A methionine in a loop of this cyanobacterial acyl-CoA thioesterase offered a flexible, greasy side chain for a nanobody to gather around. Beside it lay a stretch of β-strand and, beyond that, a helix bearing a histidine and a glutamate. Every structure here was predicted, and every outcome was judged from those predicted interfaces rather than measured.

Target sequence: MHKLLFDLEVYTYQIDFAGHVNNSVYIHWMEIGRLKLLEAIGMPIHEVVKQGIAPVLTQTNIIYKLPLYLGDRVQAQMWLSELRNASAVMQFRFYNGDQVLAAEGMQKGLFVDIKTMRPKRLSSEERALFSAYLTVAAEV

Starting nanobody: QVQLVESGGGLVQAGGSLRLSCAASGSTFSRILMGWYRQAPGKQRELVAAINSEGSTLYADSVKGRFTLSRDNAKNTVYLQMNSLKPEDTAVYYCNVLLSQKYWGQGTQVTVSS

The predicted pose of the binder on its target:
């Protein structure tokens, strides 16, 4: 399996006055996914930053399909659809408790050297670690 | 918690200029990476420019040479000078913290007419 799976709880402070999970919450959920992926490959964010490397987001898109509510069990999926020398495309799916797709997300990330603000190439070892979550669309 | 307020947007003709400002509240703002993002209706939100605490910058290819990002750490403010504006620069512009994008303001609309 080349997807990161993680469960999310819905808390009362995440609910808008209409009873739906606020759209901003999905941005936070994508951040959780990114941090969990980095931890899973042995590159936790605090160590990456200590090494003078910033994982910078260059693009974000999200498509809301169904509302989520207080009490919903949310299952998230995250994977890489593209991996380059210093960048990656990350994909997210958020499912409700009935396994129905509630939202889709996409983010493009770029590693930069914090001092120079130039792209920082991943080592071959680092790219190999990220490749565990790389799912190239099956050409069918 | 950081709160961000964008300003300086408006309507301008192609070839014109605008200067956007982003004022932030927070005690350690001067040490964080800041950036400008933009989003047109139906499009992805994309990074336009980023700046570190020392003033080094990163630009999207589509704006390189036309936009200049700077910061005034004493005022906790970043500035985006936009020159040679094109209709494709039309978007809502947002500032944010690059390492965590938890805090989005209302943005400031930039409209470039042909």
């Amino acid at each position: 399996m080349h997807k990161l799976l993680f469960d999310l709880e819905v808390y009362t402070y995440q609910i808008d006055f209409a009873g739906h999970v606020n759209n901003s919450v999905y941005i936070h959920w994508m951040e959780i996914g990114r941090l969990k992926l980095l931890e899973a490959i042995g590159m936790p964010i605090h160590e990456v930053v200590k090494q003078g490397i910033a994982p910078v987001l260059t693009q974000t898109n999200i498509i809301y399909k169904l509302p989520l509510y207080l009490g919903d069990r949310v299952q998230a999926q995250m994977w890489l659809s593209e991996l380059r020398n210093a960048s990656a495309v990350m994909q997210f799916r958020f499912y409700n408790g009935d396994q129905v797709l509630a939202a889709e997300g996409m983010q493009k990330g770029l590693f930069v050297d914090i001092k120079t603000m130039r792209p920082k190439r991943l080592s071959s070892e680092e790219r190999a670690l990220f490749s565990a979550y790389l799912t190239v669309a099956a050409e069918v | 918690q950081v709160q961000l307020v964008e300003s300086g947007g408006g309507l301008v003709q192609a070839g014109g200029s605008l200067r956007l400002s982003c004022a932030a509240s927070g005690s350690t703002f001067s040490r964080i990476l800041m950036g400008w993002y933009r989003q047109a209706p139906g499009k992805q939100r994309e990074l336009v420019a980023a700046i570190n605490s020392e003033g080094s910058t990163l630009y999207a290819d589509s704006v390189k040479g036309r936009f200049t990002l700077s910061r005034d750490n004493a005022k906790n403010t970043v500035y985006l000078q936009m020159n040679s504006l094109k209709p494709e620069d039309t978007a809502v512009y947002y500032c944010n913290v690059l390492l965590s994008q938890k805090y989005w303001g209302q943005g400031t609309q930039v409209t470039v007419s042909s």

Residues are numbered sequentially along each chain, not by an antibody scheme. At the start, the binder's framework residues Y37, R45 and L47 hydrogen-bonded to the backbone of target L57, T60 and T58, respectively. Its CDR2 surrounded that methionine, M117, while CDR3 reached target A54, V56, L57 and H28. Each design was built on the parent, meaning the best sequence so far, and compared with it.

L58R ranked far worse than the parent. The binder's L58, in CDR2, had rested against target M117, and with arginine the model found no convincing arrangement of the complex. A charged group is probably a poor substitute for leucine beside a nonpolar side chain.

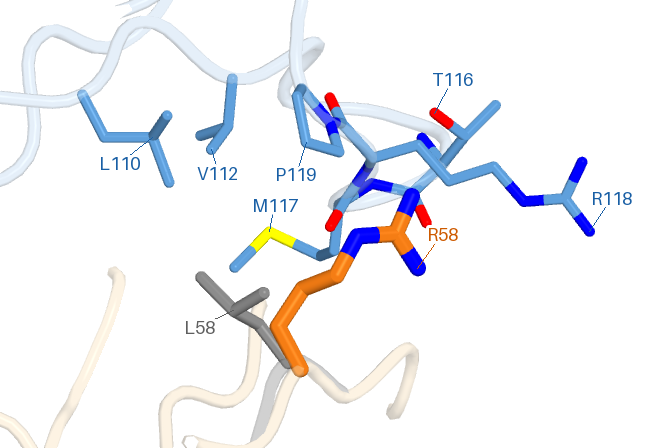
L58R overlaid on the parent's pose near target V112, M117 and R118, with the old side chain gray, the new one orange and target residues blue. Here and below, any dashes link polar atoms that lie close in one sampled model; the text counts only contacts that most of the models share.

L99A/S100R, in CDR3, was much less likely to bind, by the model. Binder L99 had covered target A54, while S100 only grazed target E31. Arginine might in principle pair with that glutamate, but no reliable complex emerged. Either the shortened hydrophobic side chain or the added bulk could have been responsible.

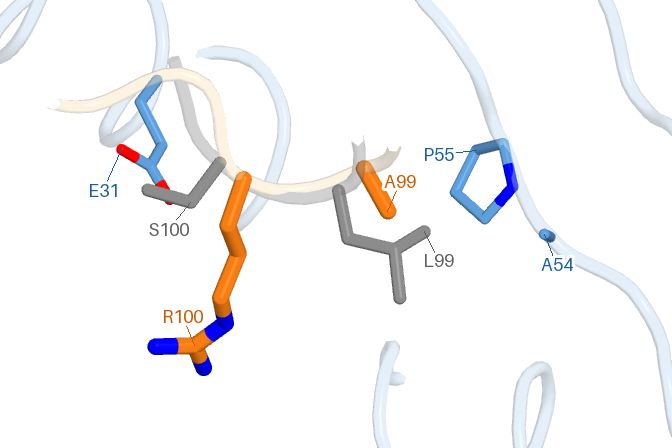
L99A/S100R with target E31, A54 and P55.

K102F was computed to be favorable. This CDR3 position lay against target H28 both before and after the mutation, and a phenyl ring may offer histidine a broader surface than a flexible lysine does. Although binder Q101 lost its contact with target L57, the design became the parent.

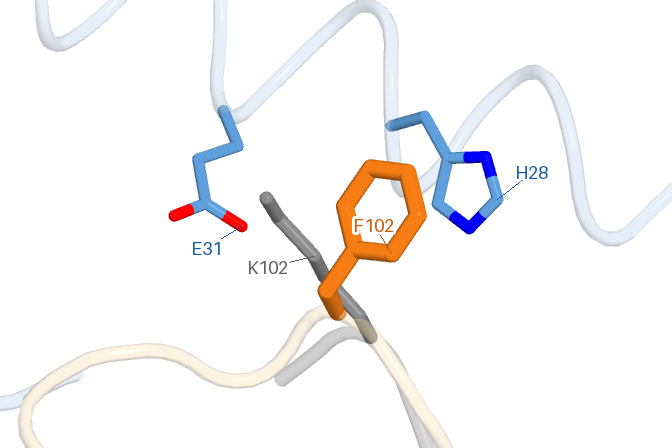
K102F beside target H28 and E31.

L33I, in CDR1, ranked far worse. Binder L33 had nestled against target I114 and M117, whereas the isoleucine variant could not be placed with confidence. The two residues are equally large and similarly hydrophobic, so isoleucine's branch next to the backbone probably mattered.

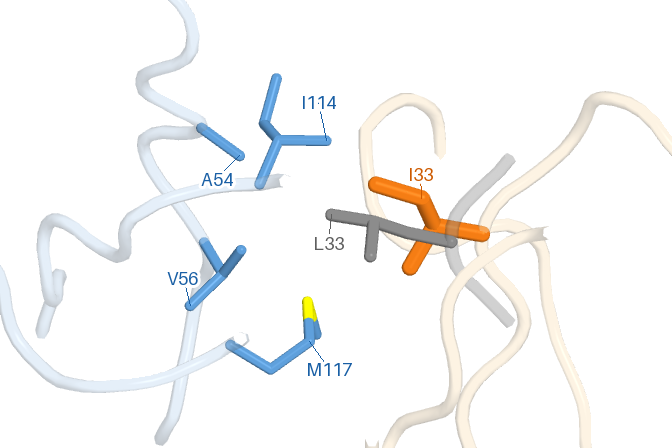
L33I among target A54, V56, I114 and M117.

F102P was computed to be strongly unfavorable. The binder's phenylalanine had leaned on target H28, but proline kept no consistent contact with the target. Its short ring likely could not reach as far, and it also restricts the backbone and removes an amide hydrogen.

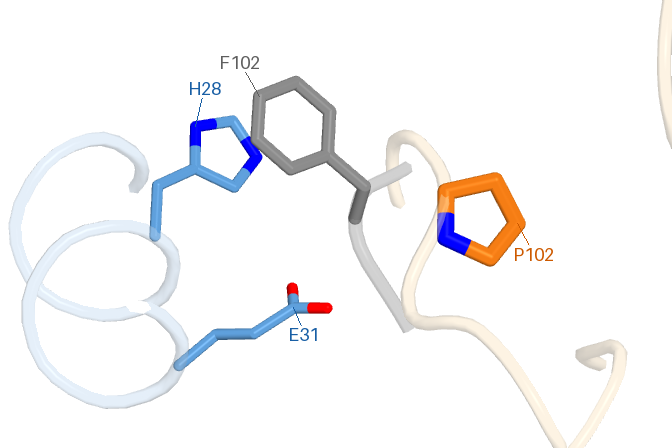
F102P near target H28 and E31.

F102L ranked about level with the parent. In place of the ring's packing on target H28, leucine lay against E31 and used its backbone to hydrogen-bond with H28 and E31. An aromatic ring therefore seemed dispensable, but with no clear gain, the parent kept F102.

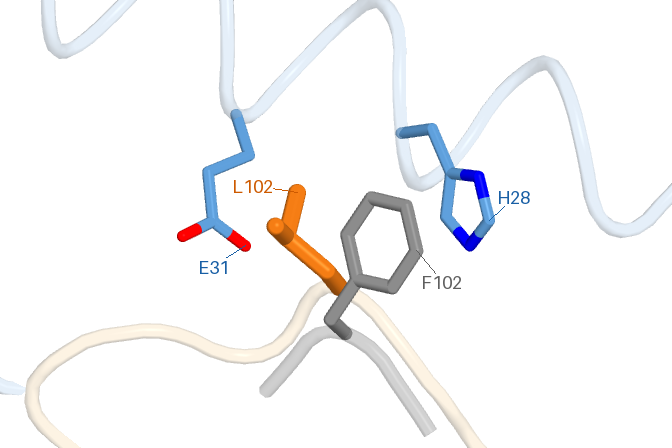
F102L alongside target H28 and E31.

T57V/L58F, in CDR2, made binding far less likely, by the model. In this parent, binder T57 only brushed target M117, and L58 lightly touched L110, V112 and M117. The variant had no well-defined docking. Such light contacts explain little of so large a drop, which could reflect the lost hydroxyl, the bulkier ring or both.

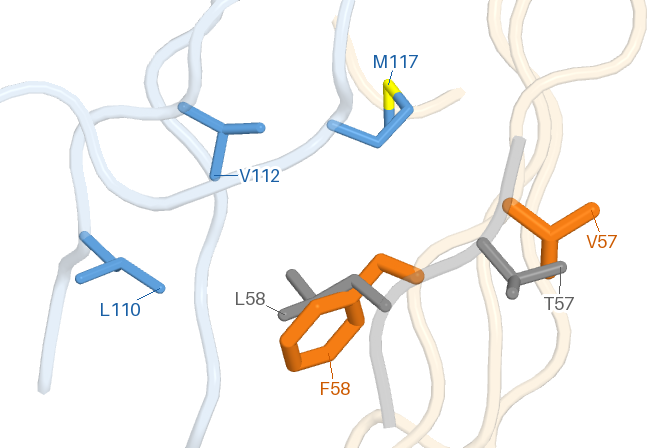
T57V/L58F with target L110, V112 and M117.

L98S/L99K was computed to be highly unfavorable. These CDR3 leucines had covered target V56 and A54, and the model could not settle on a complex without them. A small polar residue and a charged one plausibly suited this nonpolar stretch of strand poorly, though their effects were not separated.

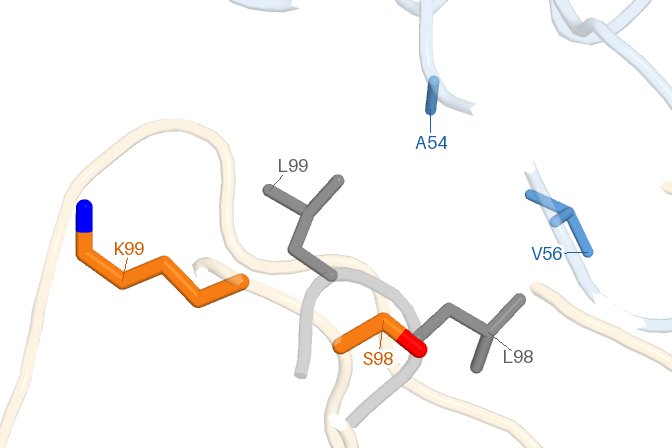
L98S/L99K superimposed on the parent's pose, with target A54 and V56.

S56N, in CDR2, ranked better and was carried forward. Serine had simply lain against target M117; asparagine kept that contact and added a hydrogen bond to the backbone of target K115. Its longer side chain, ending in an amide, probably bridged a gap that serine could not. Elsewhere, binder Q101 regained target L57, and F102 now also pressed on target E31.

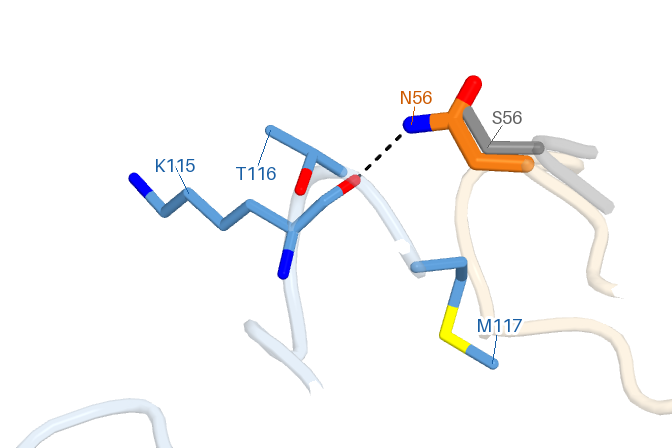
S56N next to target K115, T116 and M117.

With L33K/S100Y, the design was far less likely to bind, by the model. Binder L33 had been in contact with target M117, and S100 by now hydrogen-bonded to target E31. No dependable pose remained after the mutations. Lysine brought charge to a nonpolar patch and tyrosine replaced a compact hydrogen-bond donor, so either might have been costly.

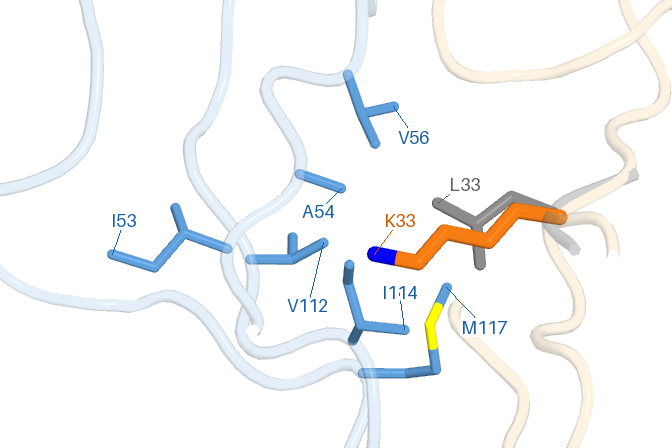
L33K laid onto the parent's pose, with nearby target residues including V56, I114 and M117.

S30L/S53D was computed to be favorable, and both mutations passed into the new parent. Neither binder position, 30 in CDR1 or 53 in CDR2, touched the target consistently before or after, although binder L33 recovered its contact with target I114. An indirect effect on loop shape is possible, but the contacts do not establish a cause or show which mutation helped.

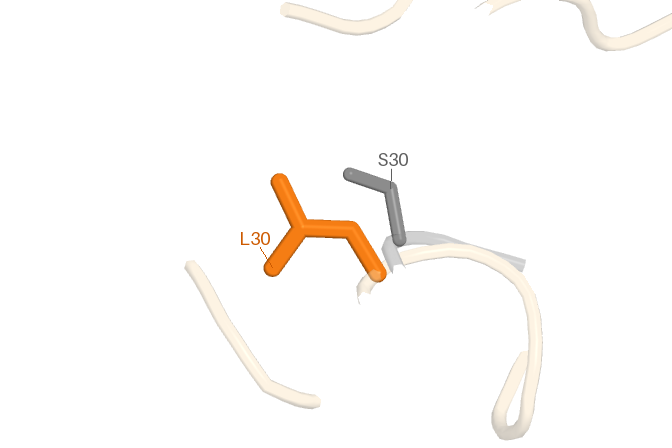
S30L, with no target residue close enough to be drawn.

T57L/L58K ranked much worse. Binder T57 had been at the fringe of target M117, with L58 directly against it, and the variant's placement was uncertain. As with L58R, a positive charge beside the methionine was a plausible problem, but T57L may also have contributed.

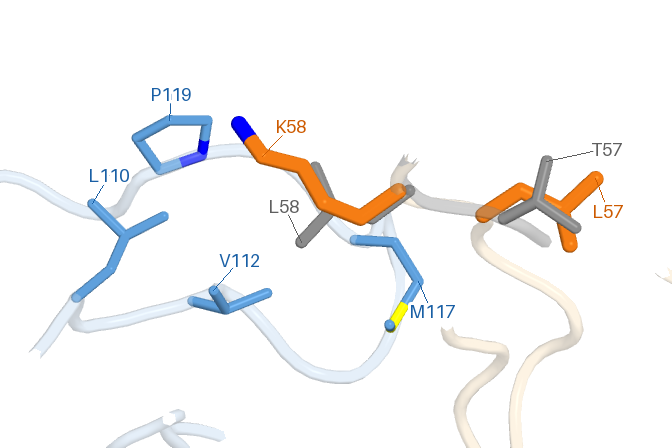
T57L/L58K overlaid on the parent's pose near target L110, V112, M117 and P119.

F102Y was computed to be very unfavorable. Binder F102 had fitted against target H28 and E31, yet adding just a hydroxyl left the model unsure of the whole complex. The ring's tip may have lacked room or a suitable polar partner, though the contacts alone do not explain so steep a fall.

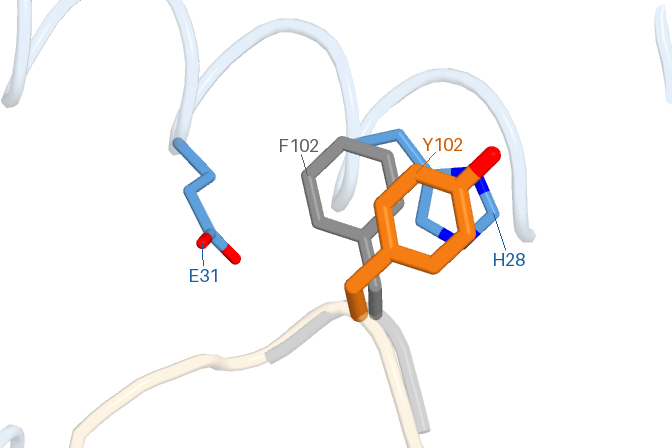
F102Y by target H28 and E31.

L33I/L58A was much less likely to bind than the parent, by the model. Binder L33 had met target I114 and M117, and L58 had also met M117; the variant yielded no trustworthy arrangement. Alanine would offer the methionine less surface, but L33I had already been damaging alone, so the cost of L58A remained unknown.

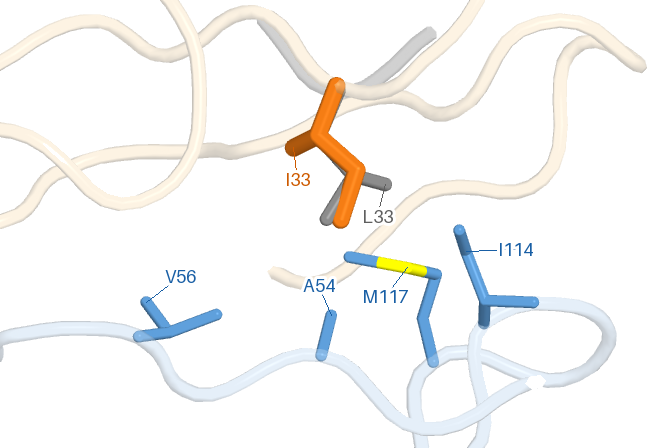
L33I with target A54, V56, I114 and M117.

T57I/F102A ranked far below the parent. Binder T57 had only skimmed target M117, while F102 had lain across H28 and E31, and the predicted complex became unreliable. Alanine, like proline, may have been too short for the helix, although a role for T57I could not be excluded.

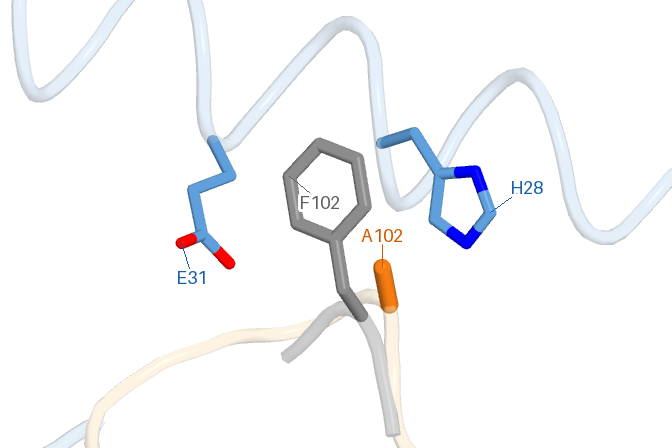
T57I/F102A superimposed on the parent's pose, showing F102A near target H28 and E31.

The best design overall carried S30L/S53D/S56N/K102F. It ranked far better than the starting nanobody, and its interface was predicted with confidence.

Final nanobody: QVQLVESGGGLVQAGGSLRLSCAASGSTFLRILMGWYRQAPGKQRELVAAINDEGNTLYADSVKGRFTLSRDNAKNTVYLQMNSLKPEDTAVYYCNVLLSQFYWGQGTQVTVSS

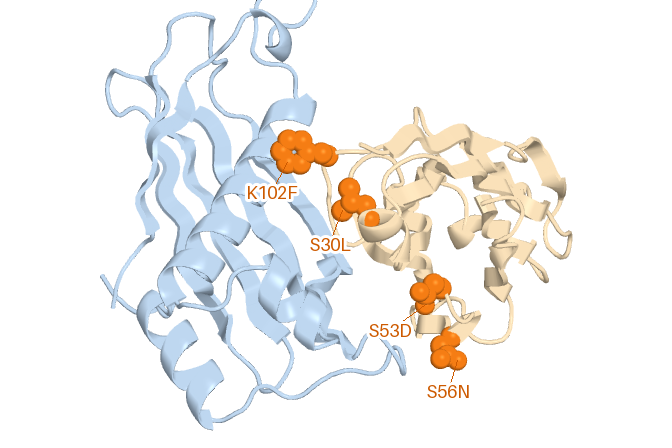
The whole final complex, with the target pale blue, the binder pale orange and side chains that differ from the start as orange spheres.

The predictions favored a binder that enclosed target M117 and I114 with nonpolar side chains and hydrogen-bonded to the neighboring loop backbone. Leucines at binder positions 33 and 58 supplied the packing, and asparagines at 52 and 56 supplied the bonds. Along the target strand, framework Y37, R45 and L47 held the backbone, though they were never varied, while binder L98 and L99 covered V56 and A54. At the helix, the model preferred phenylalanine or leucine at binder position 102, with the small S100 bonding to target E31. L30 and D53 helped as a pair without steady contact.

The clearest things to avoid, by the model, were isoleucine at binder position 33, arginine at 58, and proline or tyrosine at 102. Replacing T57, L98, L99 or S100 also fared poorly, but only in paired mutations, so those warnings are less certain.